# Designing a minibinder against a DUF985 domain-containing protein

The target is a DUF985 domain-containing protein from unclassified Lentisphaerota.

Target sequence: MTADEIIKKLNLVHLDIEGGFFRETYRSSAKVVSETPRSAGTCIYYMLTGKTISDWHKVASDEIWLYHAGSPAVQLLLFPDGRWEERIIGPDILSGEVPQSLIPAGTWQAAVLTNRNEDDWGLFGALVVPGFEYSDFTLGKRDELSVKYPDAAAKIKSLW

Starting binder sequence: SEEERFRAKAMRQLFTIAEYAKMMGLDVEYELQRFLPFLKKEMGPEEGQRLYDRFMVIYRALVQ

Computed backbone of the complex, before any changes:
Amino acid sequence: MTADEIIKKLNLVHLDIEGGFFRETYRSSAKVVSETPRSAGTCIYYMLTGKTISDWHKVASDEIWLYHAGSPAVQLLLFPDGRWEERIIGPDILSGEVPQSLIPAGTWQAAVLTNRNEDDWGLFGALVVPGFEYSDFTLGKRDELSVKYPDAAAKIKSLW
Amino acid sequence: SEEERFRAKAMRQLFTIAEYAKMMGLDVEYELQRFLPFLKKEMGPEEGQRLYDRFMVIYRALVQ
Repeated sequence: MTADEIIKKLNLVHLDIEGGFFRETYRSSAKVVSETPRSAGTCIYYMLTGKTISDWHKVASDEIWLYHAGSPAVQLLLFPDGRWEERIIGPDILSGEVPQSLIPAGTWQAAVLTNRNEDDWGLFGALVVPGFEYSDFTLGKRDELSVKYPDAAAKIKSLW
Repeated sequence: SEEERFRAKAMRQLFTIAEYAKMMGLDVEYELQRFLPFLKKEMGPEEGQRLYDRFMVIYRALVQ
């Protein structure tokens, strides 16, 4: 099964501002009350390939990555308190991979596949609570993040 | 430049949103407008609005 077959079958589209491919599969009709009403939660399919990355970004909502199939992903998280963490999102629990990865609101994140040959793919879910809005999405800059997280600077640059 | 690369990505994303919304039977202009706050945040209010307005001129010409 190839990445192109998955894209066609699941009706995925390119996520140009972050990288990878996605389709929103769920947007709750339940709302949370704020200055503007917004969905209580959303979920997408999210696919990486050997040629794409999930580039540095943060979201103002909590996010959970869910492993579905294919290559695991290595994820780097930069927390608001200055800590950082590396995770492998994948099915091999006994090797320390996690099939779910909670990213608290306001945490910087990036990810790439652990298997990045040309035809490699990894399929994930991404649950966002409250539901995803582009107004909550912020792109990161490697130079600025490396200054804020100096102990992770090499990893911040090398994940690409 | 990084600014030029971002503008290109943003334009491609707006076309992708429009194509996806059309394919899924969603309100295309509503879905496009949801991207505008991100543009304003990343580029500043004036530049974000200008890029969005430029896209809408092109898009509306294509769907006639």

All structures and outcomes here are computed predictions, and none has been tested experimentally.

## Helix 1 beside the target's D16 and R23

Is a mutant carrying R12A and T16S predicted to be a stronger or weaker binder than the reference (the best design so far, here the starting one)?

Stronger, and it becomes the reference. Both positions lie on the binder's first helix. A12 still rests against the target's D16 but gives up arginine's salt bridge to it. S16 keeps threonine's hydrogen bond to D16 while losing contact with the target's V13. These losses do not explain the gain, though smaller side chains may let the helix settle more comfortably. This mutant alone cannot tell us which mutation helps.

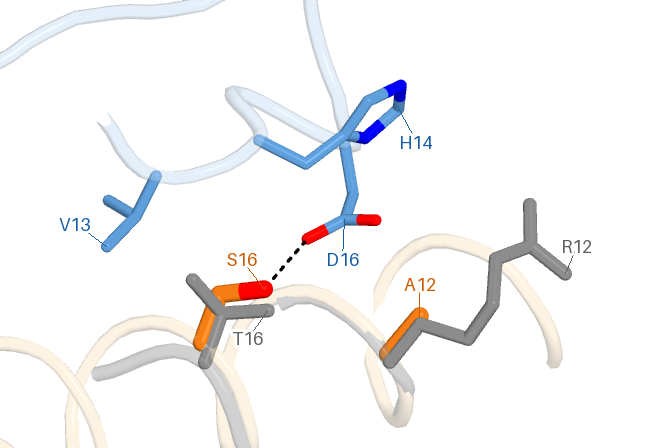
R12A and T16S near the target's V13, H14 and D16, with old side chains in gray, new ones in orange and target residues in blue. Each close-up shows one of several predicted models, with close polar atoms joined by dashes; the description keeps to bonds found in a majority of the models.

Would M24Q be expected to bind the target better or worse than the reference?

Neither: it comes out about the same and is not kept. M24, further along helix 1, only grazes the target's R23, and glutamine does likewise. With so little contact, a change from nonpolar to polar probably has little to affect.

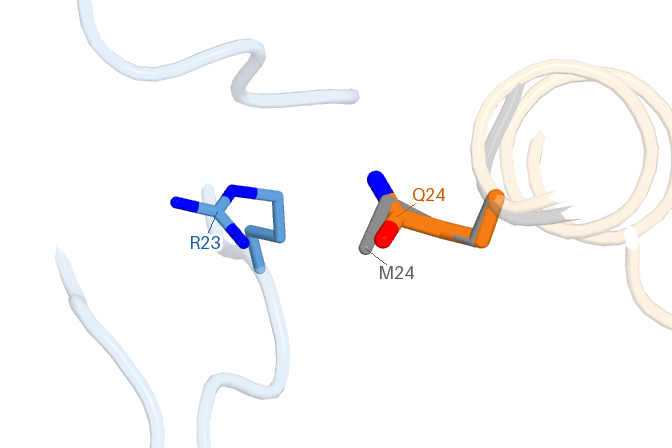
M24Q beside the target's R23.

## Around the target's Y134, and out to helix 3

Suppose you need a binder at least as good as the reference. Is F38K predicted to clear that bar?

No, it falls far short and is discarded. F38, on helix 2, lies against a largely hydrophobic patch formed by the target's I17, Y134, F137 and L139. With lysine there, the binder cannot be placed reliably on the target, so its new contacts are unknown. The likely cause is that a broad nonpolar ring gives way to a thin chain whose charged tip is costly to bury.

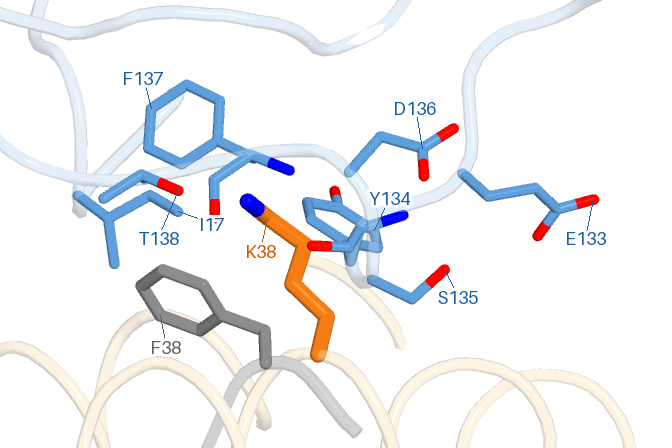
F38K, with the mutant overlaid on the earlier design's pose, near the target's I17 and E133 through T138.

Is the I17Q mutant of the binder predicted to bind more tightly than the reference?

No, predicted binding is weaker, and the reference stands. The binder's I17, on helix 1, packs against the target's Y134. Glutamine keeps that contact and adds a hydrogen bond to it, while the binder's S16 gains one to the backbone of the target's H14. A buried amide must give up its bonds to water, and the new bonds may not repay that cost beside an aromatic ring.

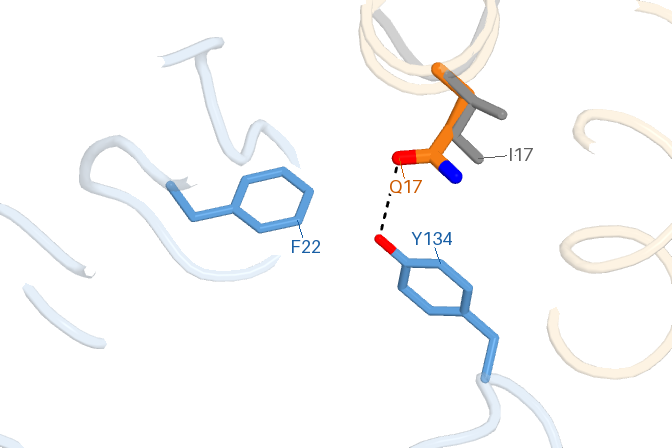
I17Q near the target's F22 and Y134.

True or false: with E47D, the binder is no longer expected to bind as well as the reference?

False; it should bind just as well, and the reference is unchanged. Position 47, on helix 3, has no lasting contact with the target as either acid. Elsewhere, the binder's S16 bonds to the backbone of the target's H14 and its Y20 touches the target's E24, with no evident benefit.

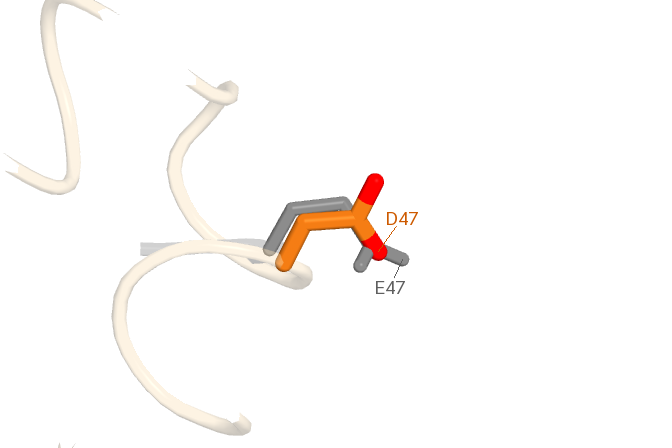
E47D, with no target residue near enough to be drawn.

Is the combination of Y20F and F38Y predicted to make a stronger or weaker binder than the reference?

Weaker, so neither mutation is kept. On helix 1, F20 still packs against the target's V13 and R23 but lacks the hydroxyl that bonded to the backbone of its E24. On helix 2, Y38 retains the target's Y134 and F137 but loses its I17 and L139. The binder's P37 also leaves the target's S135, and its E42 loses a hydrogen bond to the backbone of the target's L139. The added hydroxyl may unsettle helix 2, but the two mutations are not separated here.

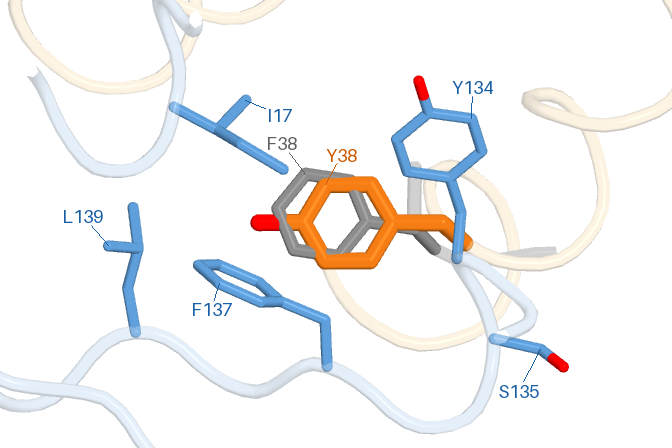
F38Y among the target's I17, Y134, S135, F137 and L139.

## Helix 1 along the target's V13 to R23

Would E19Q be expected to bind better or worse than the reference?

Neither; the prediction is about the same, and E19 stays. Glutamate here brushes the target's V13, and glutamine rests on it more fully. A valine offers no partner for a charge or an amide, which may be why the swap matters little.

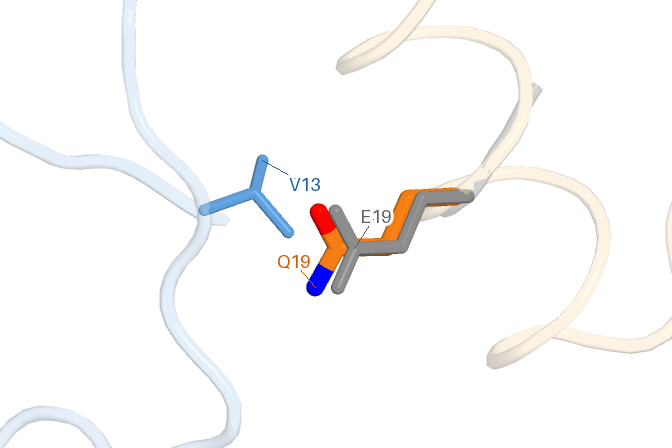
E19Q next to the target's V13.

If the goal is to at least match the reference, is Q13L predicted to meet it?

No, it falls short and is dropped. The binder's Q13 packs against the target's L15, D16 and I17 and hydrogen bonds to the backbone of the last two. Leucine keeps the packing on L15 and I17 but loses those bonds. The binder's S16 shifts from the target's D16 to its V13 and H14 backbone, K9 comes to touch D16, and E42 loses its bond to the target's L139. The exposed backbone of this target loop seems to need a polar partner, which leucine cannot be.

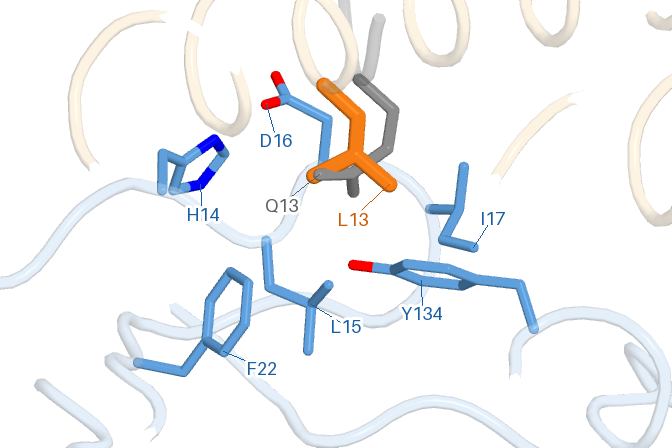
Q13L near the target's H14 through I17, F22 and Y134.

Does Q13H bind the target more tightly than the reference in the predictions?

Yes, it is predicted to bind more tightly and becomes the reference. Like glutamine, histidine packs against the target's L15, D16 and I17. It loses the bond to the I17 backbone, but bonds to both the backbone and side chain of D16. It also reaches the target's F22 and Y134, hydrogen bonding to the latter. A compact polar ring plausibly suits this site because it can satisfy the loop while packing against aromatic neighbours.

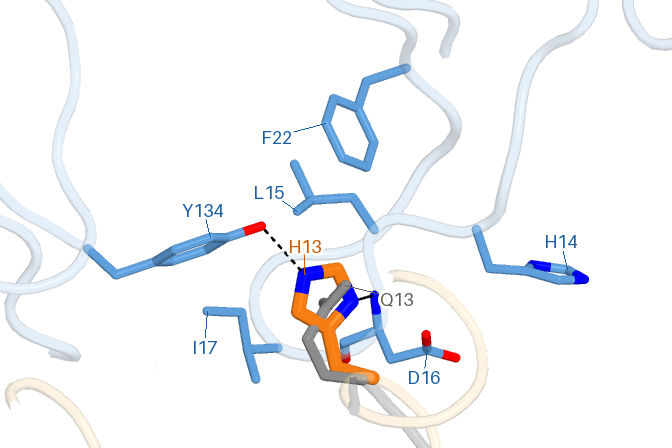
Q13H near the target's H14 through I17, F22 and Y134.

True or false: with Y20L, predicted binding falls below that of the reference?

False; it improves, and this mutant is the new reference. Y20 packs against the target's V13 and R23 and bonds to the backbone of its E24. Leucine gives up that bond, keeps the packing and adds the target's F22. A branched nonpolar side chain apparently fits this surface better than a long ring. The hydroxyl is thus dispensable, which hints, without proving it, that F38Y was the trouble in the earlier pair.

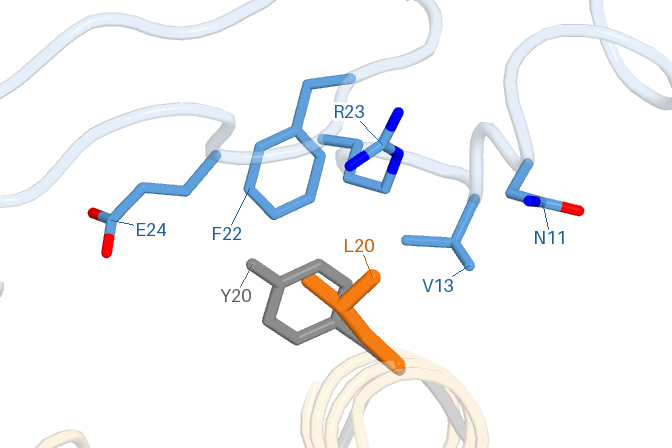
Y20L near the target's N11, V13, F22, R23 and E24.

Are E19K and M24Q together predicted to give a stronger or weaker binder than the reference?

Neither: the mutant is about on par and is not carried forward. K19 rests on the target's V13, as glutamate does in the reference. Q24 now packs against and hydrogen bonds to the target's R23, which methionine only skims. On helix 2, the binder's E31 gains a salt bridge to the target's R27, and its R34 bonds to the backbone of the target's F132. These polar contacts may add little because water competes for them.

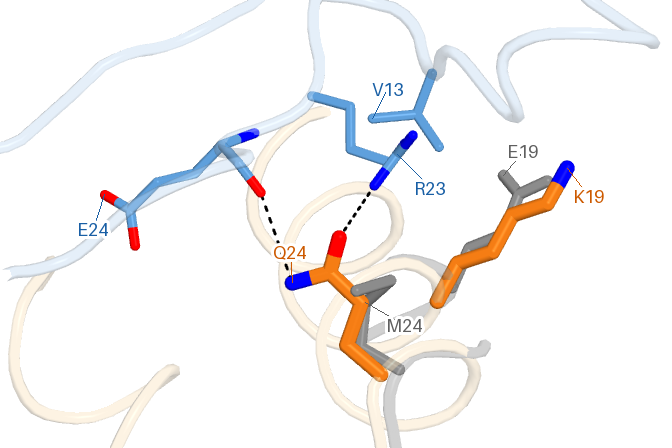
E19K and M24Q near the target's V13, R23 and E24.

## Helix 2 and the middle of helix 1

Would L32V be expected to bind better or worse than the reference?

Neither; it fares about the same, and L32 stays. Position 32 is on helix 2, but neither leucine nor valine makes sustained contact with the target, so the shorter side chain presumably leaves the interface undisturbed.

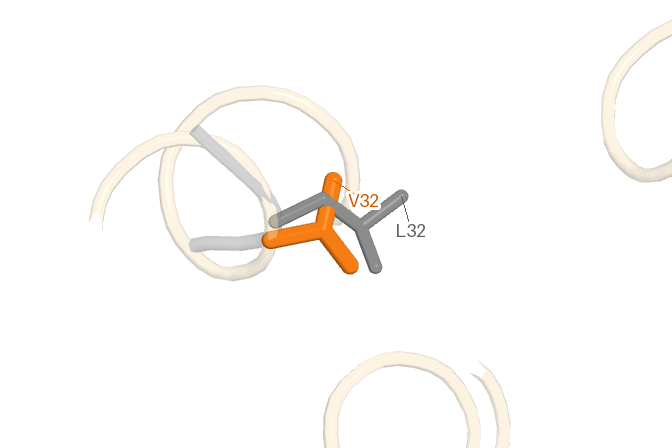
L32V, with no target residue close enough to show.

You need predicted binding at least as good as the reference's. Does I17L deliver it?

Yes, it matches the reference, though without replacing it. Leucine packs against the target's Y134 just as isoleucine does. Taken with I17Q, this suggests that nonpolar character matters more at binder position 17 than the exact branching.

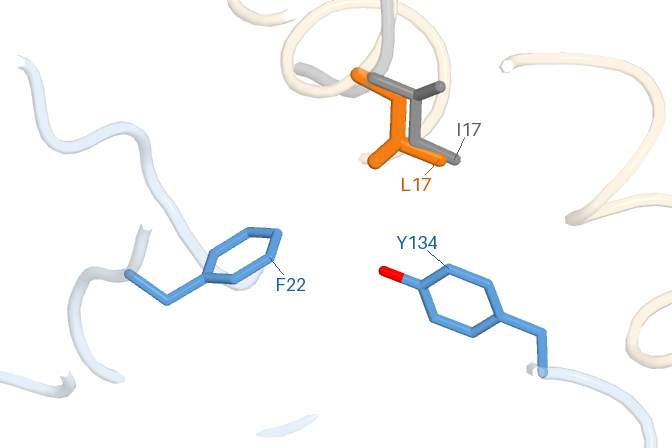
I17L near the target's F22 and Y134.

Is S16T predicted to bind more tightly than the reference?

No, predicted binding is weaker, and serine stays. S16 hydrogen bonds to the target's D16 and the backbone of its H14. Threonine keeps the D16 bond and touches the target's V13, but the H14 bond disappears and the binder's E19 loses contact with V13. The extra methyl group may hold the helix away from the target's strand. This reversal suggests that T16S contributed to the first gain, while R12A has not been tried alone.

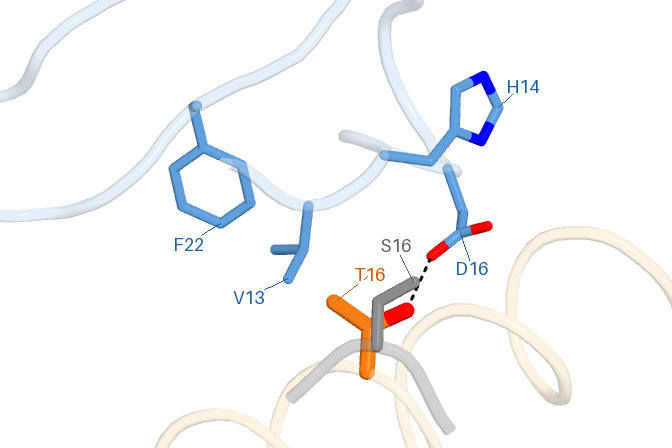
S16T near the target's V13, H14, D16 and F22.

True or false: with H13R, the binder is no longer expected to bind as well as the reference?

True; predicted binding is far worse, and histidine stays. H13 sits among the target's L15, D16, I17, F22 and Y134, and with arginine no trustworthy bound arrangement emerges. Although the acidic D16 might seem a good partner, arginine is probably too long and too strongly charged for this enclosed site.

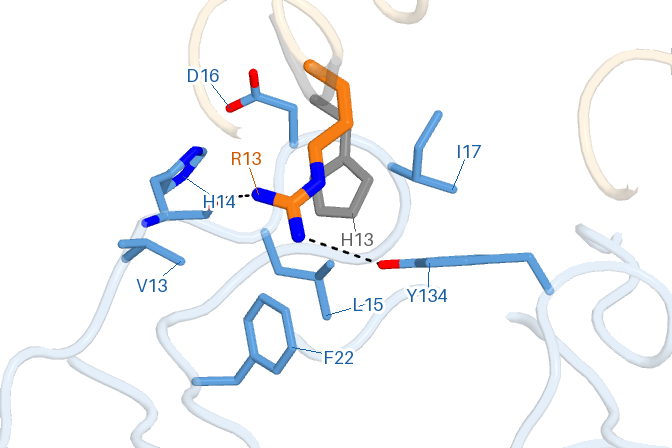
H13R near the target's V13 through I17, F22 and Y134.

Is E19K on its own predicted to be a stronger or weaker binder than the reference?

Neither, it is about level, and the reference stands. Lysine leans on the target's V13 as glutamate does. Acidic, neutral and basic residues all fare alike here, suggesting that the contact relies on the side chain's carbon stem.

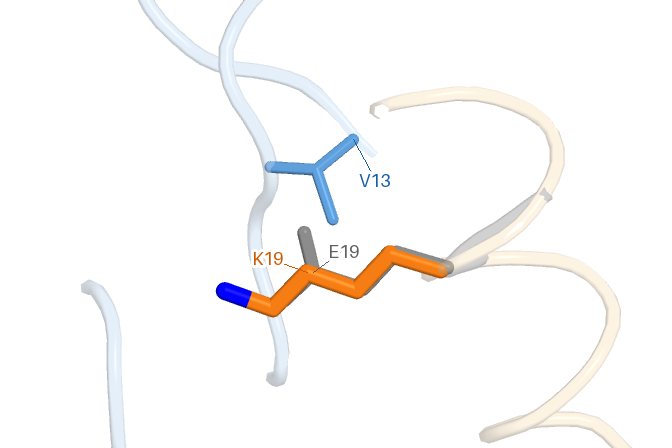
E19K next to the target's V13.

## The whole interface

The best design carries R12A, Q13H, T16S and Y20L. It is predicted to bind far better than the starting design, and its interface is modelled with confidence.

Final binder sequence: SEEERFRAKAMAHLFSIAELAKMMGLDVEYELQRFLPFLKKEMGPEEGQRLYDRFMVIYRALVQ

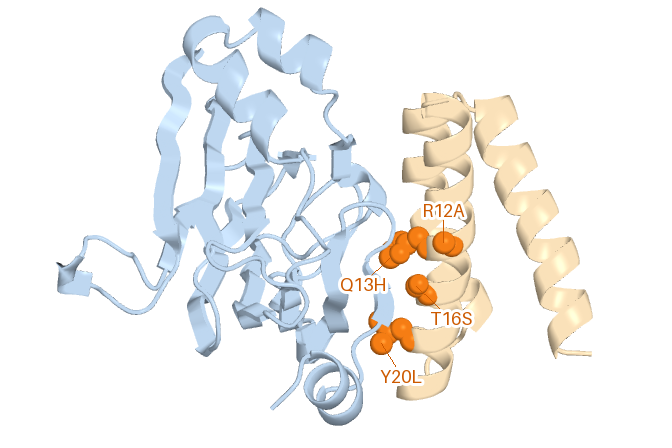
The final complex, with the target in pale blue, the binder in pale orange and the side chains that differ from the start as orange spheres.

On helix 1, the predictions favor a compact polar ring, histidine, at position 13, linking the target's D16 loop to its F22 and Y134. They favor a small serine at 16, bonding to the target's D16 and H14 backbone. Nonpolar side chains suit the flanking sites: isoleucine or leucine at 17 against the target's Y134, and leucine at 20 against its V13, F22 and R23. Alanine is accepted at 12, so a salt bridge there appears unnecessary.

On helix 2, they favor phenylalanine at 38, covering the target's I17, Y134, F137 and L139. The binder's F35 shares this patch, as does F6 from helix 1, while R34 pairs with the target's E133 and K41 bonds to its S135, F137 and T138. These four were never varied, so their importance is untested. Binder positions 19, 24, 32 and 47 tolerate the changes tried.

The predictions argue most strongly against arginine at binder position 13 and lysine at 38. They also disfavor leucine at 13, threonine at 16, glutamine at 17 and, less certainly, tyrosine at 38. Overall, they favor side chains whose size and polarity fit each site over those that merely add a hydrogen bond or salt bridge.